Researcher: The target is a GHMP kinase N-terminal domain-containing protein from Bacillota: MYRVKVPATSANMGPGFDCMGVALDIYNTVAAEEIPEGLVIENHGRDAGLIGKDDSNLIYKAMKTVFEKVGYIPAGLKITSYNEIPVARGLGSSAASTAAGLILANAMTG

The starting antibody Fv, numbered sequentially along each chain, is: VH: EVQLVESGGGLVKPGGSLKLSCAASGFTFKKSIMSWVRQTPEKRLEWVAMIWFDGSLIYYPDSVKGRFTISRDNAKNTLYLQMSSLRSEDTAMYYCARHRFREGFDYWGQGTLVTVSS VL: DIQMTQSPASQSASLGESVTITCLASQTIRDRLAWYQQKPGKSPQLLIYAADKLADGVPSRFSGSGSGTKFSFKISSLQAEDFVSYYCQQSRLAPLTFGGGTKLEIK

The predicted pose of the binder on its target:
């Protein structure tokens, strides 16, 4: 079982700082583990019903990128998220999901 | 009872193409990771392709990359290997194999022979 | 790529004896090692998985040990049907690779 906590961010800090982001005190917590077969995605918390449970899931997509790079073959994968970051509110939910996936897959593959 | 049955092998000239099939039964095919493994006339075993249960991860060794394409049809419980630009060193018995968690292959088919010769 | 060096390539032995076959991995594969038996004209069959665990239905005279880079496979009290070929295989990272095989022959 690998677990990561990733913060919300805001990229728009005003004029002249379009590429800056600030971490907020709002988090998603994501756990991943290898399972004997299949893909299991469980989403809990804020906007859980809006987050995909299939191969379109951003955490899952990010993890596969790492697996492909290293040649890692998981038998199956379980991803569990506990979300505080609202989806589609400019608070970096997509970036948090991608970061979580990359971190978790790097930990699983060594 | 798990069964894997390969077909489509035969004699082909260098540079030719061939498509292998593997019919699967007795397990939930759409949840399984599948591979093709070949055995040369010298009895050396070589893994040649892997496809994840949803088709989203596919790996090849350099020896066949760009020439072989693994695919699956989960509605038909069938695994495929499309081989192109065949060479004499591709002559082998080709096995369909099912992955087991944290290990190699717990079930193998009987094999289908591919002979690449002028 | 992870290379698997299997030794010996062939081994002669008598009924009732014990034999040991080894595989060396070129880098750590943790416990991601399998052993297969192959009878003439047949496909390989899984005997040992995760380095030391017997597959279902495999007689207890077969055993495996090791982790990291060095692995051993042992057959105790050889039976007539055991004089066939054996292969190791790593499953940690693609490309998945096999040892060169060991042919066990009766004296």

Where do they meet?

Modeller: The heavy CDRs and light CDR3 cover the target's helix from Tyr60 to Glu68, the following loop from Gly71 to Ala75, and the stretch from Glu34 to Leu39. All structures and binding outcomes here are computer predictions, not measurements.

Researcher: What does heavy L57E do? That leucine rests against target Lys64, Phe67 and Glu68.

Modeller: It is predicted to destabilize the complex greatly, leaving no reliable pose. Glutamate probably spoils a nonpolar contact and brings negative charge near target Glu68.

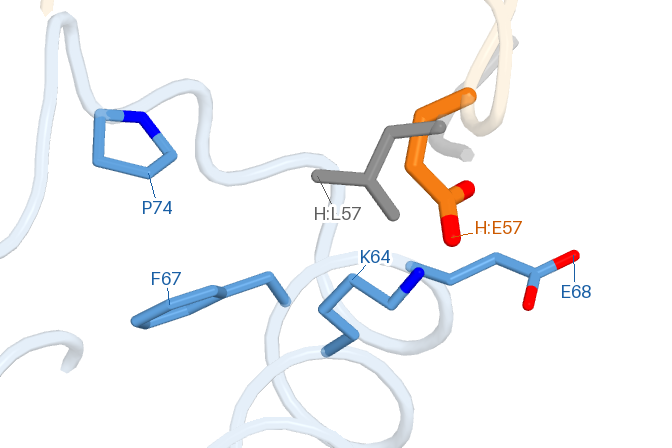
Heavy L57E near target Lys64, Phe67 and Glu68, with the old side chain gray, the new one orange and target residues blue. Here and below, any dashes link polar atoms that lie close in one sampled model; the text follows the consensus of the predictions, so the two can differ.

Researcher: And light L93G, where leucine lies against target Tyr72?

Modeller: Computed binding goes down. Glycine only grazes target Gly71, and the likely cost is having no side chain to cover the tyrosine ring.

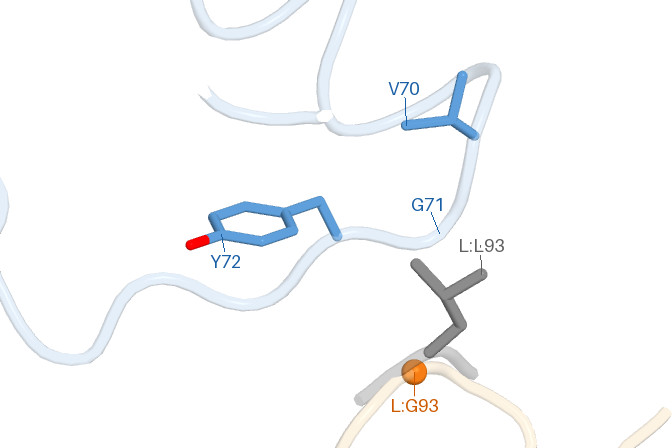
Light L93G beside target Val70, Gly71 and Tyr72.

Researcher: Consider heavy D54E + L57V + F101N. Asp54 hydrogen-bonds to target Tyr60, Leu57 sits on the helix, and Phe101 contacts target Glu34, Ile35, Pro36 and Ala75.

Modeller: This variant is predicted to bind more weakly. Glutamate loses the hydrogen bond, valine misses target Phe67, and asparagine keeps only target Ala75. Any of these losses could be responsible.

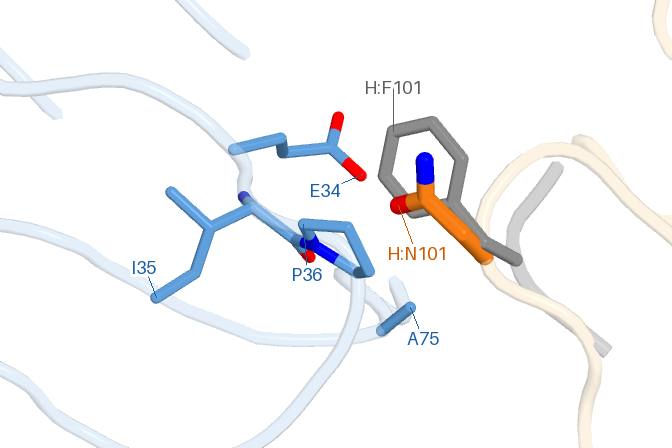
Heavy F101N with target Glu34, Ile35, Pro36 and Ala75.

Researcher: What about heavy W52I + L57Q + Y59I? Besides Leu57, that replaces Trp52, against target Tyr60, Lys64 and Pro74, and Tyr59, which hydrogen-bonds to the target backbone at Phe67 and Tyr72.

Modeller: Computed binding falls sharply, and the binder cannot be placed with confidence. Removing both aromatics plausibly costs broad contact and hydrogen bonds, though the glutamine may contribute.

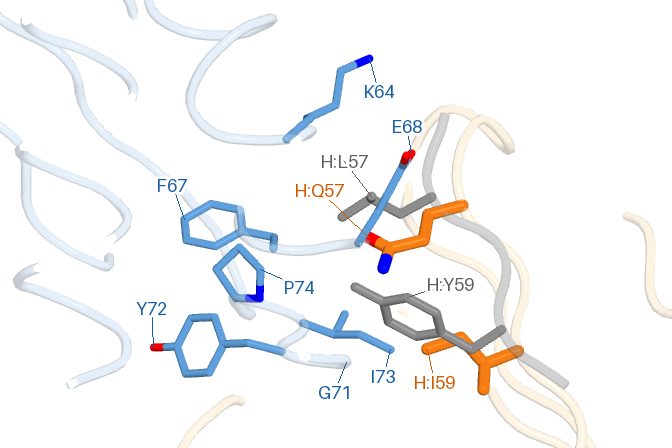
Heavy Y59I and L57Q near target Lys64, Phe67, Glu68 and Ile73.

Researcher: How does heavy L57D + light R92T fare? The leucine is on the helix, while the arginine just brushes target Gly71, Tyr72 and Thr109.

Modeller: The pair is predicted to destabilize the complex severely, with no trustworthy pose. Aspartate is my suspect, since it resembles the earlier glutamate, but it is not isolated here.

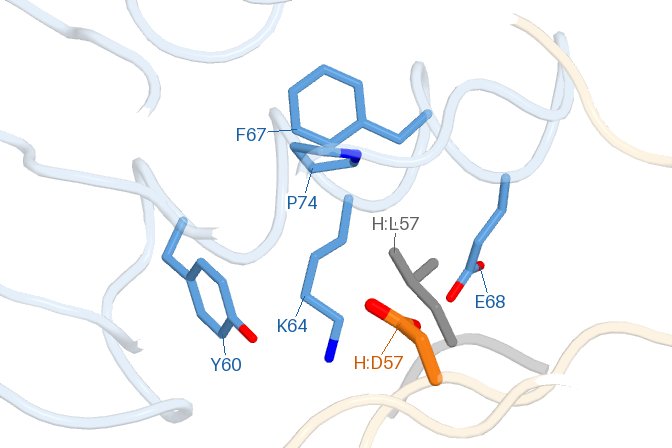
Heavy L57D near target Lys64, Phe67 and Glu68.

Researcher: Take heavy S56N + L57R + light L93V. The serine hydrogen-bonds to target Lys64, and the leucines contact the helix and target Tyr72, respectively.

Modeller: Much weaker binding is predicted, again with an uncertain pose. Arginine beside target Lys64 may suit this spot no better than an acid, although the other substitutions could share the blame.

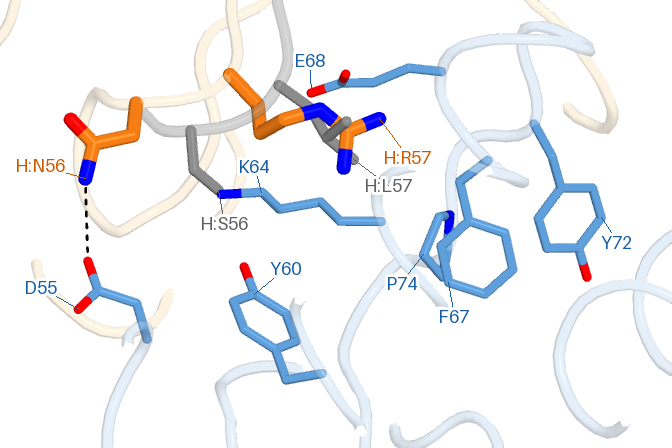
Heavy L57R and S56N near target Tyr60, Lys64, Phe67 and Glu68.

Researcher: And light L93H + A94V? Leu93 covers target Tyr72, and Ala94 sits against target Gly71, sharing a backbone hydrogen bond.

Modeller: Computed binding drops steeply, and no dependable pose emerges. Branched valine might crowd that close backbone approach, or histidine might be a poor replacement for leucine.

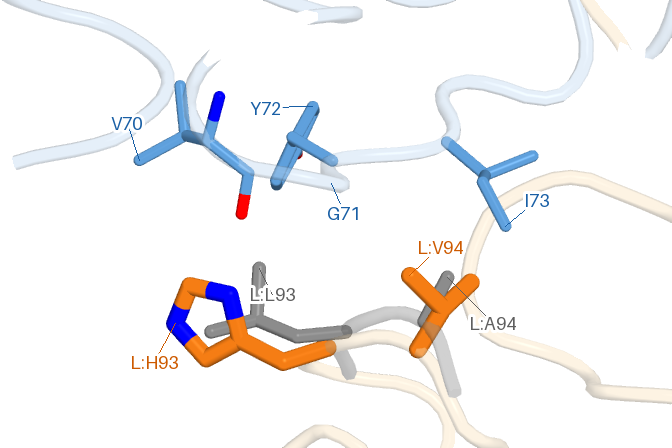
Light A94V and L93H beside target Val70, Gly71, Tyr72 and Ile73.

Researcher: What of heavy F101H + light R32M? The phenylalanine contacts target Glu34 through Pro36 and Ala75, and the arginine hardly reaches target Tyr72.

Modeller: This is predicted to stabilize the complex and becomes the running best. Histidine hydrogen-bonds to the backbone of target Pro36, while methionine has no persistent contact. Heavy Lys31 and Arg102 gain salt bridges to target Glu37 and Glu34, and heavy Ser56 shifts its side-chain hydrogen bond from target Lys64 to Tyr60. A polar ring may suit this acidic stretch, but either substitution could be helping.

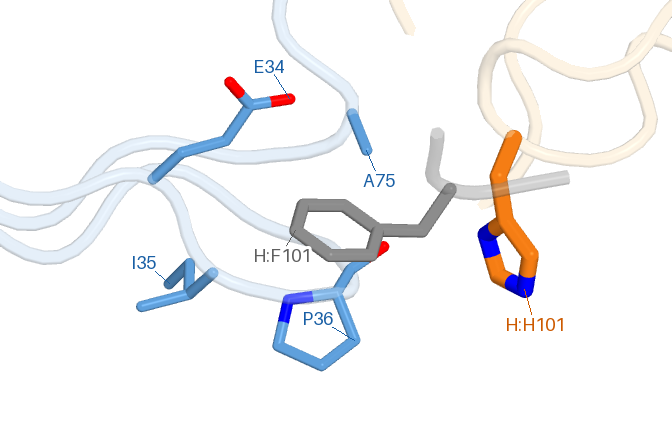
Heavy F101H with target Glu34, Ile35, Pro36 and Ala75.

Researcher: On that background, what about heavy W52V + S56W + Y59F? Trp52 contacts target Tyr60, Pro74 and Gly76, Ser56 bonds to target Tyr60, and Tyr59 bonds to the target backbone.

Modeller: Computed binding goes down. The new tryptophan lies extensively along the helix, but valine scarcely reaches the target and phenylalanine lacks the hydroxyl for those backbone bonds. The added contact apparently cannot repay the losses.

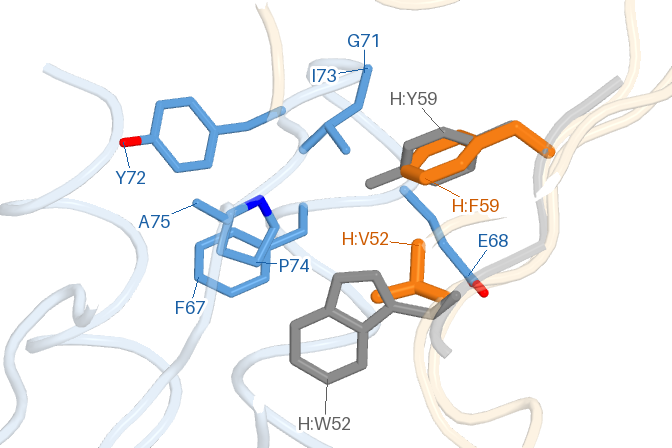
Heavy Y59F and W52V near target Phe67, Glu68 and Gly71 through Ala75.

Researcher: And light L93R, replacing the leucine against target Tyr72?

Modeller: Computed binding is essentially unchanged, so leucine stays. Arginine keeps the tyrosine contact and hydrogen-bonds to the backbone of target Thr109. Its long stem probably stands in for leucine.

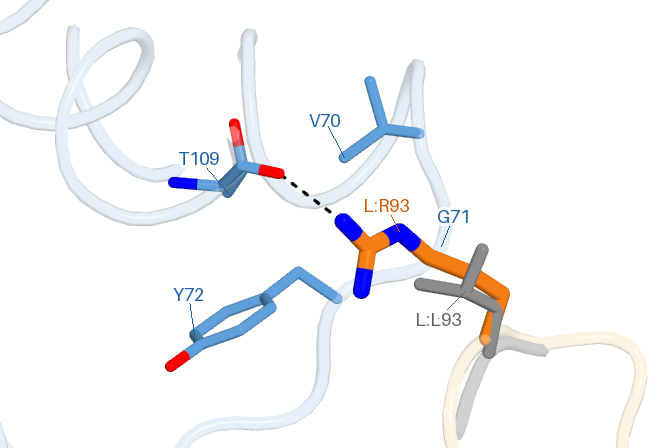
Light L93R with target Val70, Gly71, Tyr72 and Thr109.

Researcher: Consider heavy K31H + Y59K + light A94M. The lysine pairs with target Glu37, the tyrosine spans target Phe67 to Ile73, and the alanine meets target Gly71.

Modeller: The variant is predicted to bind more weakly. The pose shifts, and histidine loses the salt bridge while gaining a backbone bond to target Gly38. Methionine preserves alanine's contacts, but the new lysine reaches only target Glu68. Losing the tyrosine is a plausible cause.

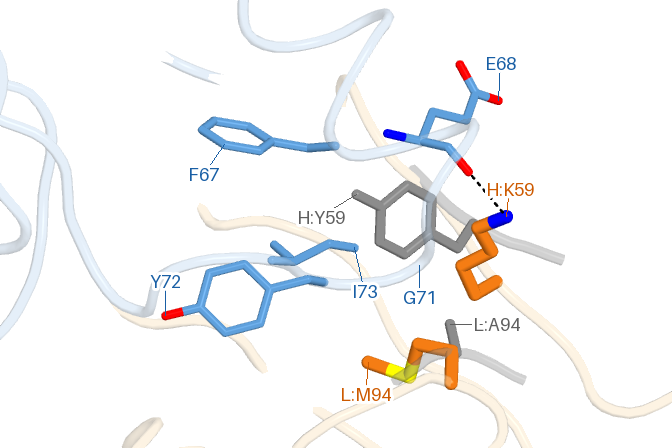
Heavy Y59K and light A94M near target Phe67, Glu68, Gly71, Tyr72 and Ile73.

Researcher: What does heavy T28E do? That threonine has no lasting target contact.

Modeller: Predicted binding stays about level, and the substitution is not kept. Glutamate makes no lasting contact either.

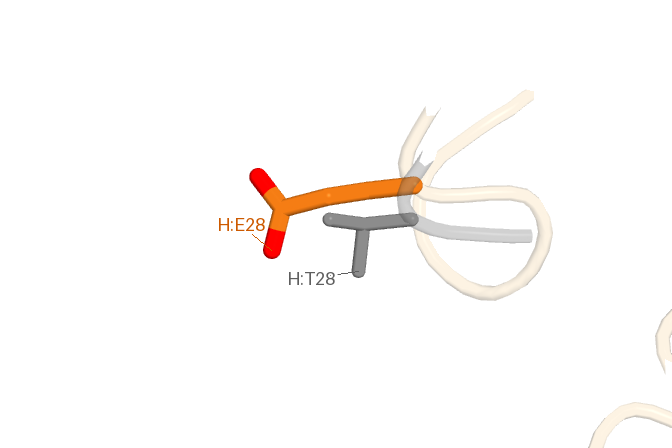
Heavy T28E, with no target residue close enough to draw.

Researcher: And heavy Y59R alone? The tyrosine touches target Phe67, Glu68, Gly71, Tyr72 and Ile73.

Modeller: It is predicted to destabilize the complex greatly. Arginine makes just a backbone hydrogen bond to target Glu68. Flexible positive charge seemingly cannot replace a flat ring whose hydroxyl anchors it where the helix meets the loop.

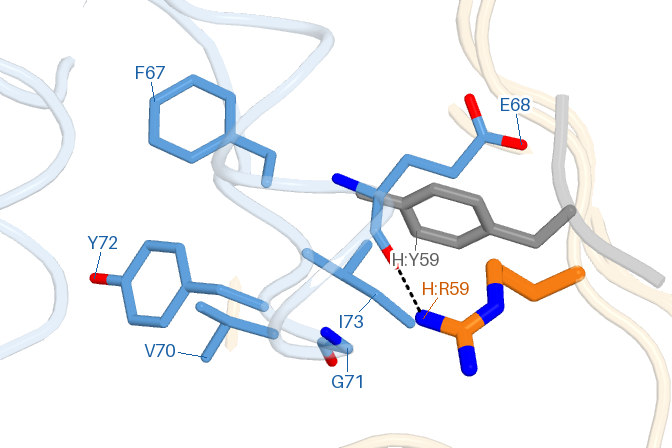
Heavy Y59R near target Phe67, Glu68 and Val70 through Ile73.

Researcher: How about heavy I33A + L57P + H99Y? Ile33 contacts target Ala75, Leu57 now meets target Lys64 and Glu68, and His99 grazes target Ile73.

Modeller: Computed binding goes up, making this the running best. The new tyrosine lies against target Ile73 and Ala75 and hydrogen-bonds to the former's backbone. Alanine may make room for it, while proline keeps leucine's contacts and stays nonpolar. Heavy Lys31 trades its salt bridge for a backbone bond to target Gly38, and heavy Ser56 and Tyr59 each lose a hydrogen bond. No substitution can be credited alone.

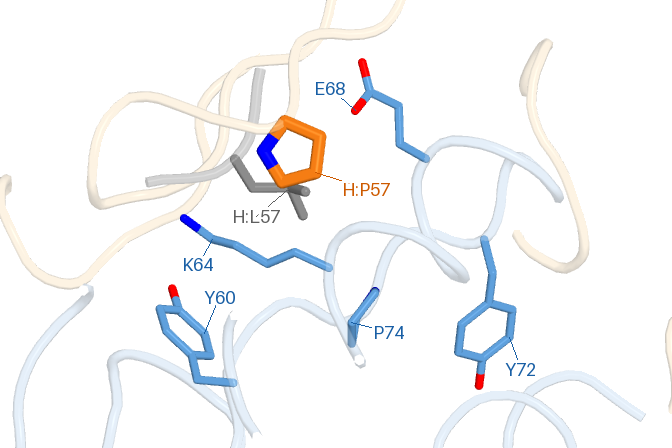
Heavy L57P near target Tyr60, Lys64 and Glu68.

Researcher: From there, what about heavy W52Q + R100V? The tryptophan contacts target Tyr60, Lys64, Phe67 and Pro74, and the arginine touches target Pro36 and pairs with Glu37.

Modeller: Weaker binding is predicted. Glutamine preserves a hydrogen bond to the backbone of target Pro74 but none of the ring's packing, and valine loses touch with the target. Both the aromatic surface and the salt bridge may matter.

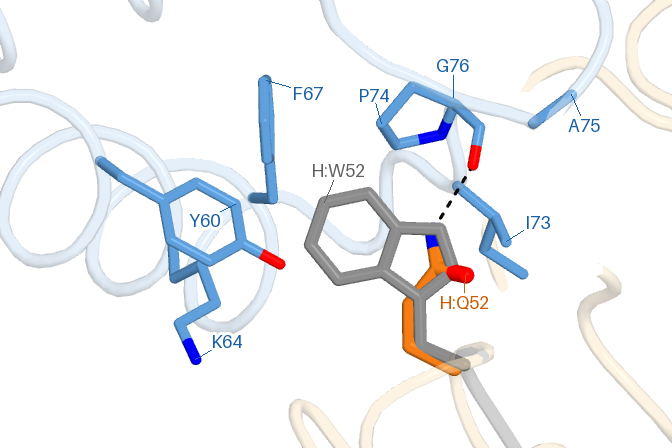
Heavy W52Q near target Tyr60, Lys64, Phe67 and Pro74.

Researcher: And heavy K31Y + Y99K + light L93Q? The lysine meets target Glu37 and Gly38, the tyrosine target Ile73 and Ala75, and the leucine target Val70 and Tyr72.

Modeller: Computed binding goes down a long way. Heavy Tyr31 keeps the old contacts, but heavy Lys99 loses target Ile73 and light Gln93 loses target Tyr72. Putting polar side chains on these hydrophobic patches is the likely cost.

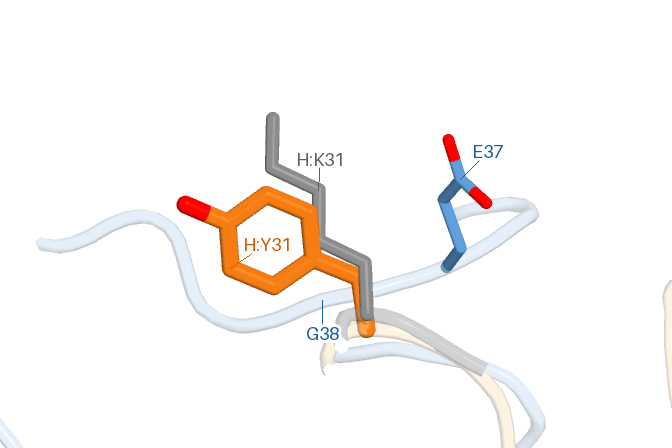
Heavy K31Y beside target Glu37 and Gly38.

Researcher: What does light L93R do on this background, where leucine contacts both target Val70 and Tyr72?

Modeller: Here it is predicted to bind more weakly. Arginine bonds to the target backbone at Val70 and Thr109 but gives up the nonpolar contacts, and light Arg30 loses a hydrogen bond to target Tyr72. It seems acceptable only while it still covers that ring.

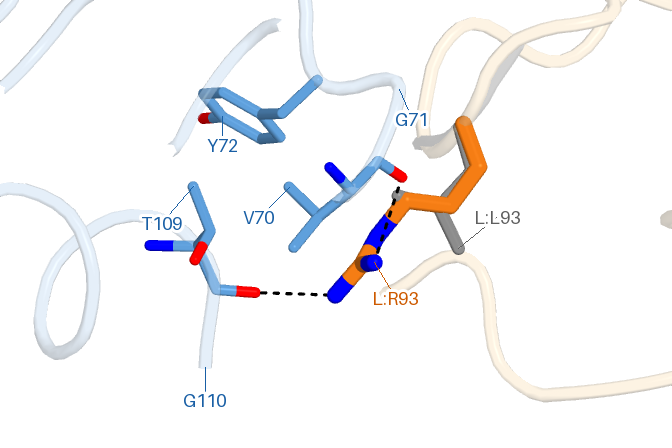
Light L93R with target Val70, Tyr72 and Thr109.

Researcher: And heavy T28E on this background? The threonine still makes no lasting contact.

Modeller: This time it is predicted to stabilize the complex, and it is kept. Glutamate stays clear of the target. Heavy Tyr59 gains contact with target Tyr72 and heavy His101 a backbone bond to target Pro36, while heavy Lys31 and light Leu93 each shed a contact. These shifts do not clearly explain the gain.

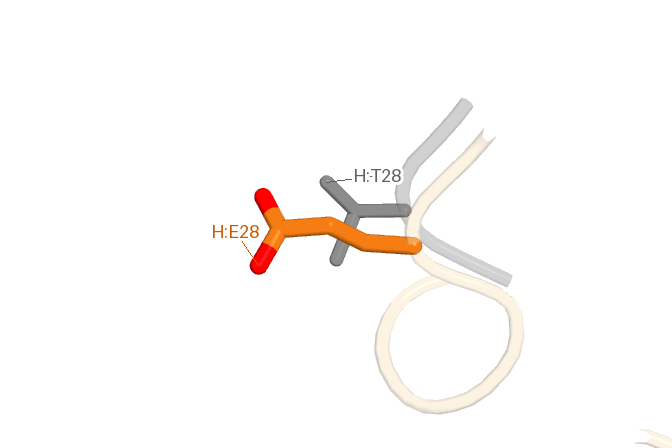
Heavy T28E, with no target residue within drawing range.

Researcher: Which design is best overall?

Modeller: That one, carrying heavy T28E + I33A + L57P + H99Y + F101H + light R32M. It is predicted to bind far more tightly than the start, with a confidently modelled interface: VH: EVQLVESGGGLVKPGGSLKLSCAASGFEFKKSAMSWVRQTPEKRLEWVAMIWFDGSPIYYPDSVKGRFTISRDNAKNTLYLQMSSLRSEDTAMYYCARYRHREGFDYWGQGTLVTVSS VL: DIQMTQSPASQSASLGESVTITCLASQTIRDMLAWYQQKPGKSPQLLIYAADKLADGVPSRFSGSGSGTKFSFKISSLQAEDFVSYYCQQSRLAPLTFGGGTKLEIK

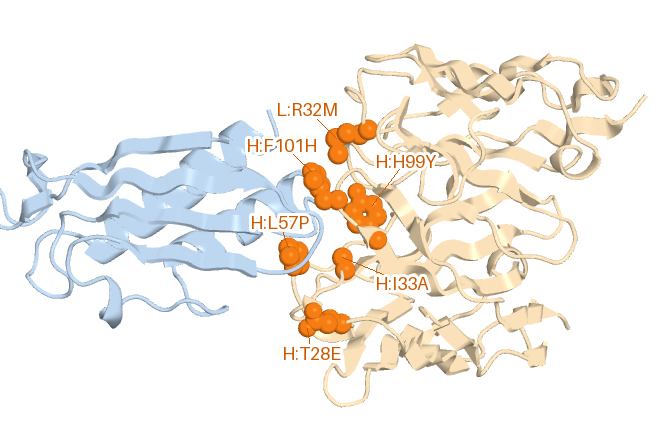
The final complex, with the target pale blue, the binder pale orange and the changed side chains as orange spheres.

Researcher: What does this target want from a binder?

Modeller: The predictions favor aromatic rings and backbone hydrogen bonds around the target's Gly71 to Ala75 loop and the neighboring helix. Heavy Tyr59 has the clearest support, while the case for heavy Trp52 and Tyr99 rests on combined substitutions. They also favor nonpolar leucine or proline at heavy 57, leucine at light 93 over target Tyr72, and probably small alanine at light 94. Near target Glu34 to Glu37, the best design offers heavy Arg100 for a salt bridge and His101 for hydrogen bonds.

Avoid charge at heavy 57, especially acids, and avoid trading the rings or light Leu93 for side chains that lose their contacts. Recheck substitutions when the background changes, because their predicted effects can change too.